# A helical minibinder against an archaeal molybdopterin synthase sulfur carrier subunit

The target is the sulfur carrier subunit of an archaeal molybdopterin synthase. The site spans a face of its β-sheet, neighbouring loops and the C-terminal tail.

Target sequence: MMVIKVKIFSTLAEKVGIREMDIEYKPKMTVRDIAKILASKYPKILELLDTEEILTAVNHRYTSPDTEVKDGDEVAFMPPVSGG

Starting 75-residue minibinder: NEELKKQLLMHTMRFAEEDPSKEERKKYFDEYRKEVGDKELVNEIEKEFEKFAAAKGKISFDSLMDKVLKILRKR

Co-folded model of the target and the binder:
Amino acid sequence: MMVIKVKIFSTLAEKVGIREMDIEYKPKMTVRDIAKILASKYPKILELLDTEEILTAVNHRYTSPDTEVKDGDEVAFMPPVSGG
Amino acid sequence: NEELKKQLLMHTMRFAEEDPSKEERKKYFDEYRKEVGDKELVNEIEKEFEKFAAAKGKISFDSLMDKVLKILRKR
Repeated sequence: MMVIKVKIFSTLAEKVGIREMDIEYKPKMTVRDIAKILASKYPKILELLDTEEILTAVNHRYTSPDTEVKDGDEVAFMPPVSGG
Repeated sequence: NEELKKQLLMHTMRFAEEDPSKEERKKYFDEYRKEVGDKELVNEIEKEFEKFAAAKGKISFDSLMDKVLKILRKR
């Protein structure tokens, strides 16, 4: 099974239009590559990722977007914890 | 502070995966109340965690994470 499970939380899920999806794992895939796939649904996600207005985690560990994922990983996209 | 909130979110989710006892949960949140200036914030998170623990699998981890994130963002 060559699958990455992607989960999107809180108000970000409403903007993306889904709360979870499976993405085919490919060698050398990063969290940013996954965000590029989500950009088809919510183009602003890449800008928010680059400005650190989106938090990312792999297997419940906070990560940078440049983190390489592995087959079977769970990747989470979240809005910032300080909502203002 | 934002970094402490990030730690609280992720650490709490990992703690939830360990299926902690009632005593372990109390100790965990007591320690966070000492570190976080907004004690009511931790109290709200503890309430959601206790509901999750009592549900015996009827509340998903994703649902718990979503609720904790919502609490953190409100403050």

All structures and binding effects are computed estimates, untested by experiment. Initially, binder helix 1 lies against target His60 and Tyr62, helix 4 meets target Phe9 and Ser10, and both reach target Met78 and Val81. Each round mutates the binder, starting from the best design so far, and only improvements are carried forward.

## Round 1

Mutations p.Glu2Tyr, p.Met65Val and p.Asp66Gln replace, respectively, a contact with target Ser82, packing against target Phe9 and Met78, and polar bonds to target Ser10 and Arg19. The result is a predicted loss. No reliable pose emerges, perhaps because valine has less reach and glutamine cannot form a salt bridge.

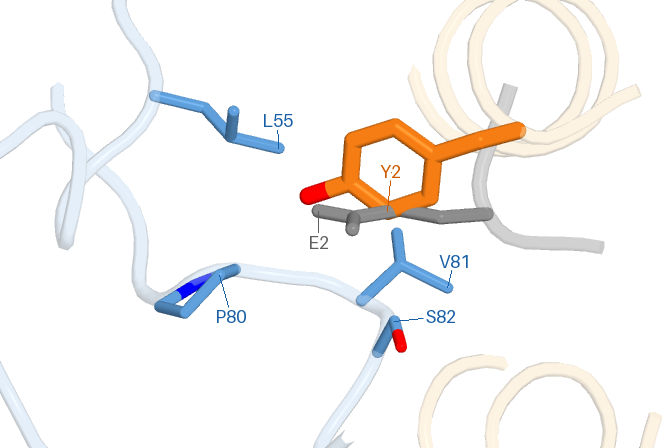
Mutation p.Glu2Tyr near target Val81 and Ser82, with the old side chain gray, the new one orange and target residues blue. In every panel, a dashed line is a polar contact in that particular model; a bond that most other predictions lack is treated as absent in the text.

## Round 2

This round combines p.Lys6Pro, p.Met10Ile and p.Leu69Glu. Binder Lys6 hydrogen-bonds to target Tyr62, while binder Met10 and Leu69 both touch target Met78. The variant is inferior by the score. Its placement is uncertain; proline may disrupt helix 1, and glutamate may suit the nonpolar patch poorly.

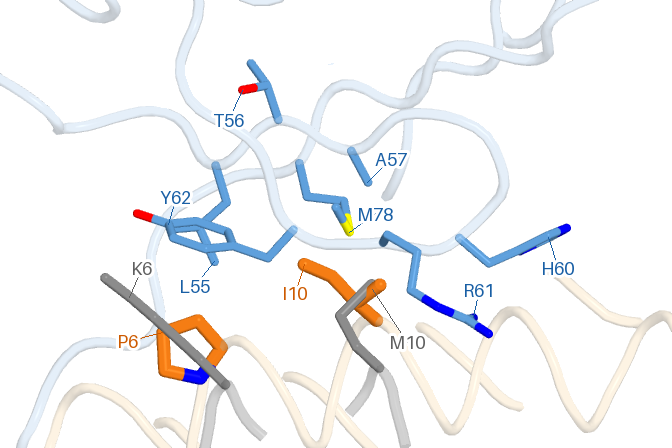
Mutations p.Met10Ile and p.Lys6Pro near target Leu55, Tyr62 and Met78.

## Round 3

Mutations p.Lys5Glu, p.Arg14Phe and p.Asp62Glu alter residues that respectively touch target Val81, lie against target His60 and Arg61, and pair with target Lys7. A predicted loss follows. Without a dependable pose, the cause stays unresolved.

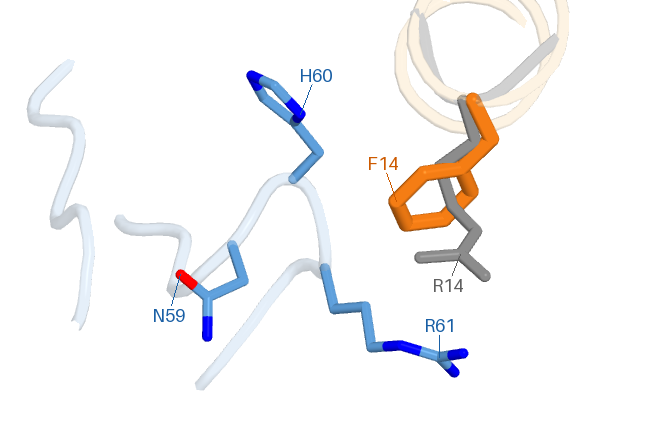
Mutation p.Arg14Phe near target His60 and Arg61, with the variant laid onto the earlier pose.

## Round 4

Here p.Glu2Ser and p.Arg73Lys change residues touching the target's tail, while p.Val36Ile lies outside the interface. The score is essentially unchanged, and the starting design stays. Binder Ser2 grazes target Val81, and binder Lys73 hydrogen-bonds to target Thr11, possibly offsetting the lost bond to target Pro80.

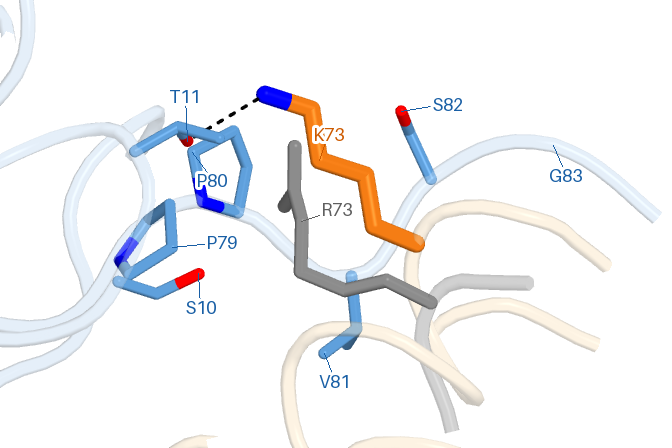
Mutation p.Arg73Lys near target Thr11, Pro80 and Val81.

## Round 5

The mutations are p.Leu4Lys, p.Met10Ile and p.Arg14Phe. Binder Leu4 has no steady contact, Met10 touches target His60, Tyr62 and Met78, and binder Arg14 sits near the like charge of target Arg61. This combination brings a predicted gain and is carried forward.

The pose shifts. Binder Ile10 additionally reaches target Leu55 and Ala57, binder Phe14 covers target His60, Glu74, Ala76 and Met78, and binder Gln7 hydrogen-bonds to the target backbone at His60 and Tyr62. Better nonpolar packing and less repulsion probably contribute, although both interface mutations appeared earlier in inferior combinations and neither is tested alone.

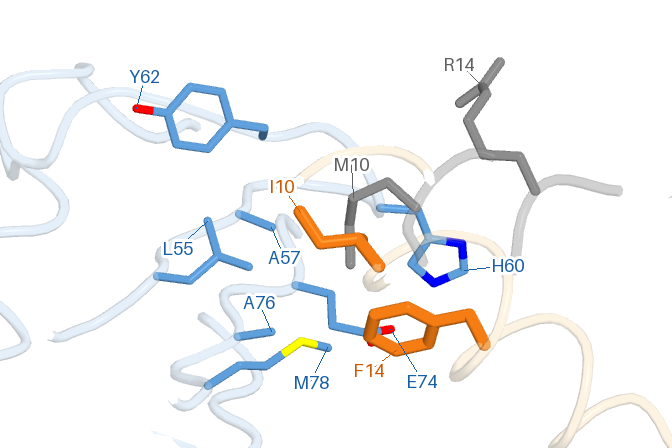
Mutations p.Met10Ile and p.Arg14Phe near target Leu55, Ala57, His60, Ala76 and Met78.

## Round 6

Mutations p.Asp62Ser and p.Leu72Phe replace an aspartate bonded to target Ser10 and Arg19 and a leucine resting on target Val81. The predicted loss is large. No convincing pose remains, possibly because the salt bridge disappears or phenylalanine crowds the tail.

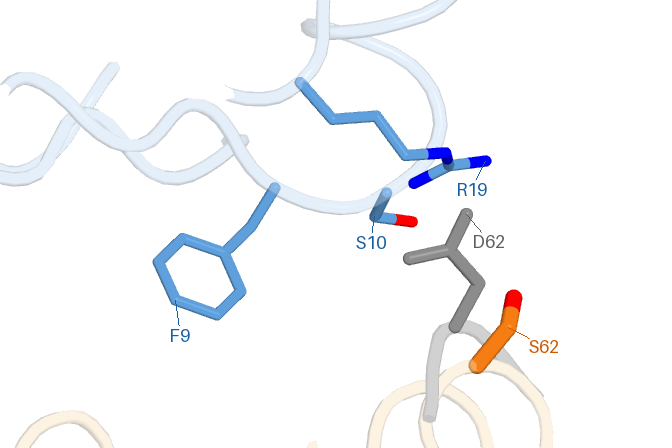
Mutation p.Asp62Ser near target Phe9, Ser10 and Arg19.

## Round 7

In helices 2 and 3, p.Tyr32Glu and p.Phe52Tyr change residues without steady target contacts. The variant is superior by the score and becomes the best design so far. Both positions stay off the interface. Binder Phe14 gains contact with target Lys7, and binder Asp62 loses its hydrogen bond to target Ser10, but these changes do not clearly explain the result.

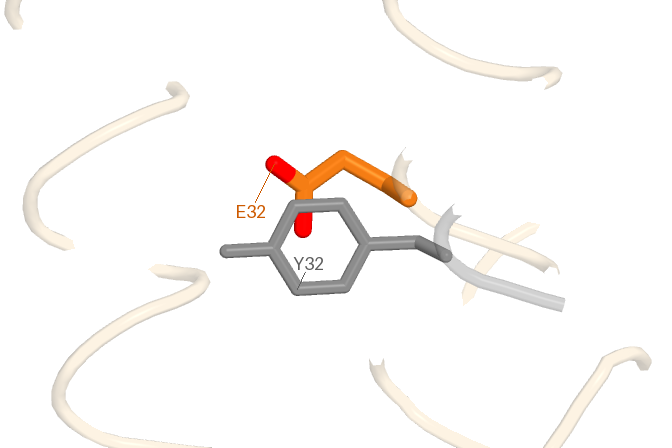
Mutation p.Tyr32Glu, with no target residue close enough to draw.

## Round 8

Mutation p.Ile10Trp changes a residue seated on target Leu55 and Ala57, while p.Leu69Tyr and p.Arg73His change two touching target Val81. A large predicted loss results. In a shifted pose, binder Trp10 reaches target Ala76 and Phe77 but leaves Leu55 and His60, and binder His73 disengages. The bulky rings may displace the helices.

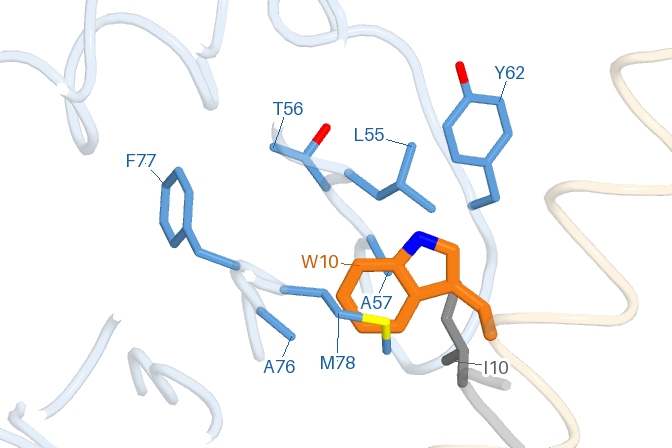
Mutation p.Ile10Trp near target Ala57, Tyr62, Phe77 and Met78.

## Round 9

Mutations p.Gln7Lys, p.Ile10Met and p.Phe14Glu replace the glutamine bonded to the target backbone and two nonpolar residues touching target Met78. By the score, this design is inferior. The pose moves: binder Lys7 lacks steady contact, Glu14 only skims the surface, and Met10 retains just target Tyr62. Glutamate probably substitutes poorly for a ring on this largely nonpolar patch.

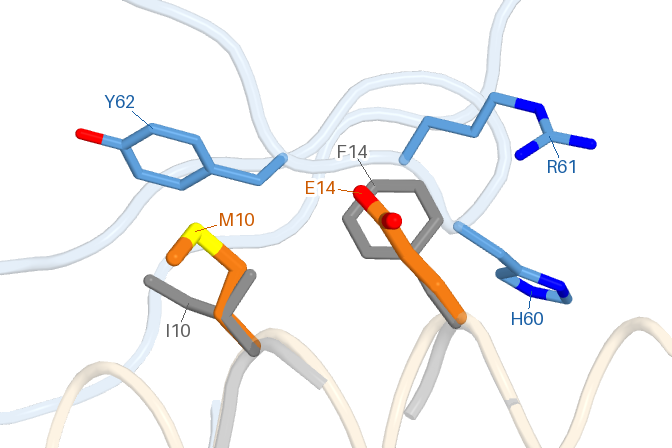
Mutations p.Phe14Glu and p.Ile10Met near target His60, Arg61 and Tyr62, with the old binder laid onto the new pose.

## Round 10

Mutations p.Glu2Asn and p.Met13Leu alter marginal contacts, while p.Leu69Arg replaces packing against target Pro79 and Val81. The variant is far inferior by the score. Binder Asn2 has no steady contact and Leu13 remains marginal. Binder Arg69 hydrogen-bonds to the backbone of target Pro80, apparently a poor exchange for nonpolar packing.

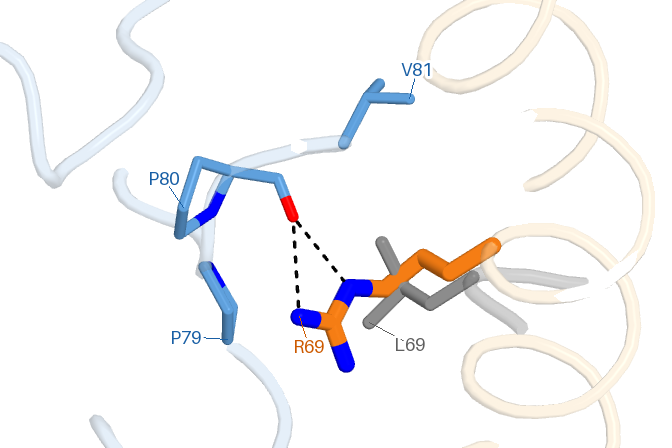
Mutation p.Leu69Arg near target Pro79, Pro80 and Val81.

## Round 11

Mutations p.Glu2Arg, p.Leu72Gln and p.Arg73Tyr change three neighbours of target Val81, the last also bonded to the backbone of target Pro80. They produce a large predicted loss. The binder cannot be placed reliably, perhaps because helix 4 loses its hold on the tail.

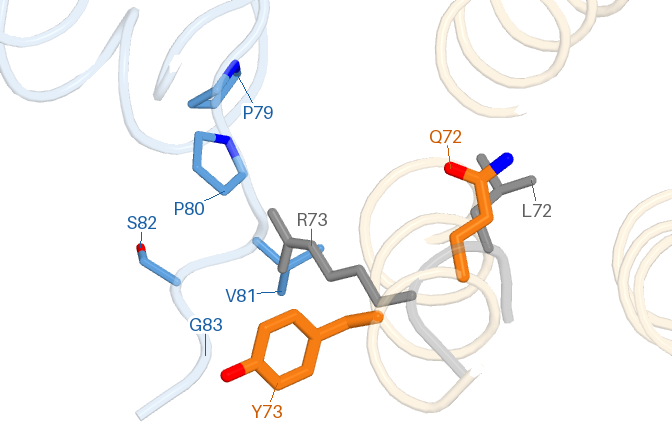
Mutations p.Arg73Tyr and p.Leu72Gln near target Pro79 through Gly83.

## Round 12

Mutations p.Glu17Arg, p.Phe61Met and p.Arg73Ile replace a salt bridge to target Lys7, packing against target Phe9 and the bond to target Pro80. The predicted loss is large. Binder Arg17 bonds to the backbone of target Arg19 but sits beside target Lys7, suggesting charge repulsion. Binder Met61 and Ile73 make only glancing contacts.

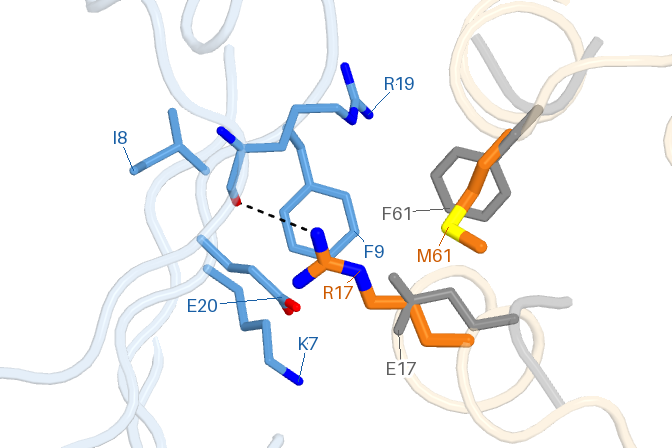
Mutations p.Glu17Arg and p.Phe61Met near target Lys7, Phe9 and Arg19.

## Round 13

With p.Gln7Thr, p.Glu17Ser and p.Leu72Phe, the affected contacts are hydrogen bonds to the target backbone, the salt bridge to target Lys7 and packing against target Val81. The design proves far inferior by the score. Its pose is unresolved. The shorter polar residues may miss their partners, and binder Phe72, shared with round 6, may be too bulky.

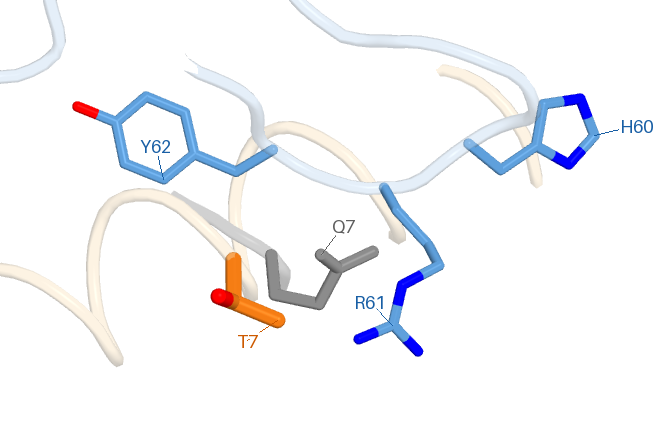
Mutation p.Gln7Thr near target His60, Arg61 and Tyr62.

## Round 14

Mutations p.Glu2Thr, p.Glu3Asn and p.Met13Arg change residues that respectively graze the tail, rest on target Tyr62 and brush target Met78. A large predicted loss follows. No trustworthy pose is found; a charge beside nonpolar target Met78 is one possible cause.

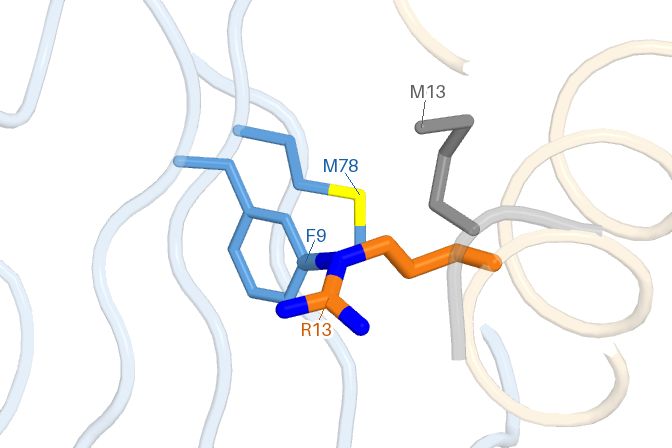
Mutation p.Met13Arg near target Phe9 and Met78.

## Round 15

Mutations p.Glu3Asp, p.Lys6Tyr and p.Ile10Thr alter three residues touching target Tyr62. By the score, the variant is far inferior. Binder Asp3 scarcely reaches that ring, Tyr6 lacks the lysine's hydrogen bond, and Thr10 touches nothing else. Threonine is probably too small and polar to replace isoleucine.

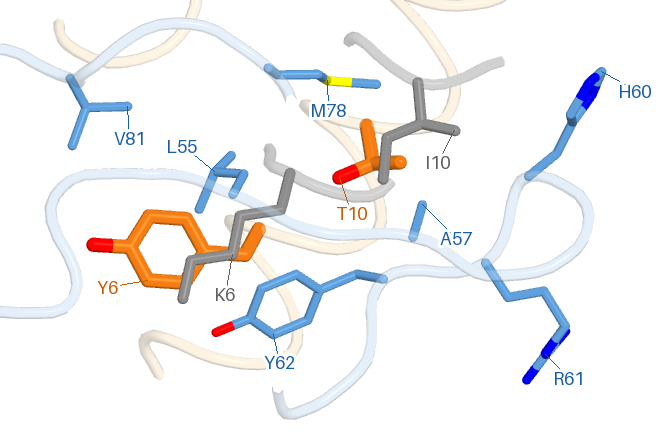
Mutations p.Ile10Thr and p.Lys6Tyr near target Leu55, Ala57 and Tyr62.

## Round 16

Mutations p.Glu3Lys and p.Lys6Arg change neighbours of target Tyr62, and p.Leu9Tyr changes a contact with target Met78 and Val81. The outcome is a large predicted loss. Binder Arg6 and Tyr9 preserve the earlier contacts, but Lys3 disengages and binder His11 loses its bond to target His60. Charge reversal or added bulk may be responsible.

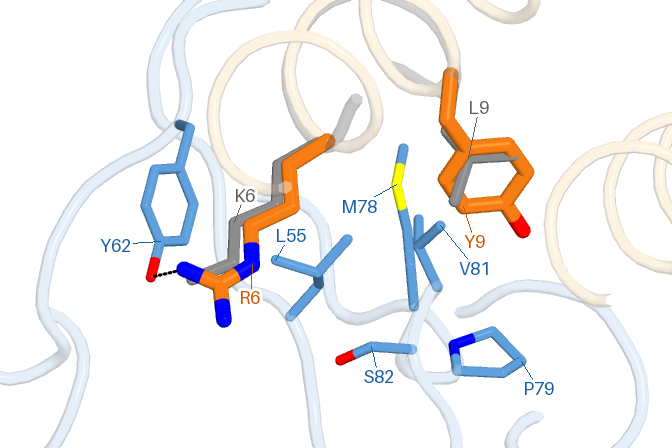
Mutations p.Lys6Arg and p.Leu9Tyr near target Leu55, Tyr62, Met78 and Val81.

## Round 17

Mutations p.Lys6Met, p.His11Ser and p.Arg73Leu replace residues hydrogen-bonded to target Tyr62, His60 and Pro80, respectively. This design is far inferior by the score. All three bonds vanish and binder Leu9 and Ile10 lose packing, which together may explain the result, although binder Met6 still touches target Leu55 and Tyr62.

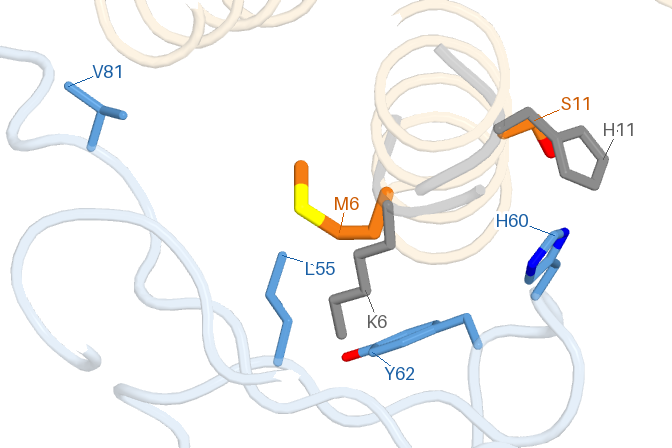
Mutations p.Lys6Met and p.His11Ser near target Leu55, His60 and Tyr62.

## Round 18

Mutations p.Glu2Leu, p.His11Asp and p.Phe61Leu change residues that respectively graze the tail, bond to target His60 and lie against target Phe9. They give a predicted gain and are kept. Binder Leu2 now rests on target Ser82, and binder Asp62 regains its bond to target Ser10. These contacts may outweigh the faint ones left to binder Asp11 and Leu61, but no single mutation can be credited.

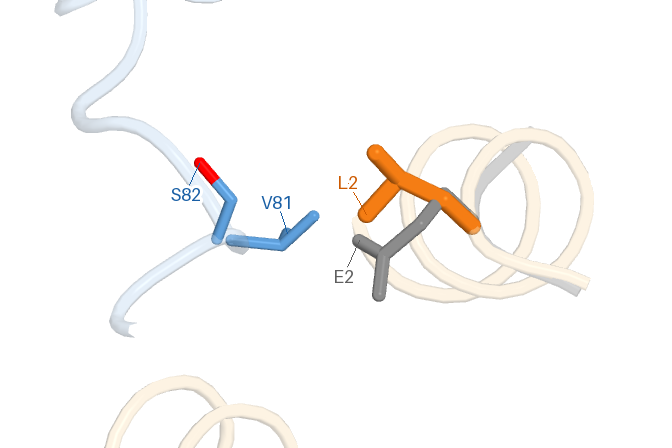
Mutation p.Glu2Leu near target Val81 and Ser82.

## The resulting design

The best design overall combines the mutations of rounds 5, 7 and 18 and is far superior to the start by the score, with a confidently predicted interface.

Final sequence: NLEKKKQLLIDTMFFAEEDPSKEERKKYFDEERKEVGDKELVNEIEKEFEKYAAAKGKISLDSLMDKVLKILRKR

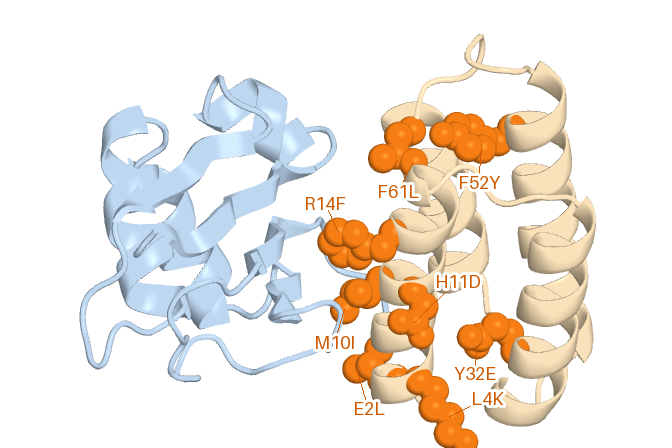
The final complex, with the target pale blue, the binder pale orange and side chains that differ from the start as orange spheres.

## What the target wants from a binder

Because mutations always come in groups, preferences at single positions are inferences. The predictions favor a nonpolar centre: isoleucine at binder position 10 against target Leu55, Ala57 and Met78, and phenylalanine at binder position 14 over target Phe9, Ala76 and Met78. Binder Met65 adjoins this patch, while binder Leu9, Leu69 and Leu72 surround target Val81.

Around that centre, they favor polar side chains that reach specific partners. Binder Lys6, Gln7 and Arg73 hydrogen-bond to target Tyr62, the target backbone at His60 and Tyr62, and that at Pro80, respectively. Acidic binder residues at 17 and 62 pair with target Lys7 and Arg19. Binder positions 2, 11 and 61 accept some change, and lysine appears tolerable at 73 in the starting design.

The predictions argue against proline within binder helix 1, charges at 14 or 69, a positive charge at 17, tryptophan or threonine at 10, phenylalanine or glutamine at 72, and uncharged replacements at 73.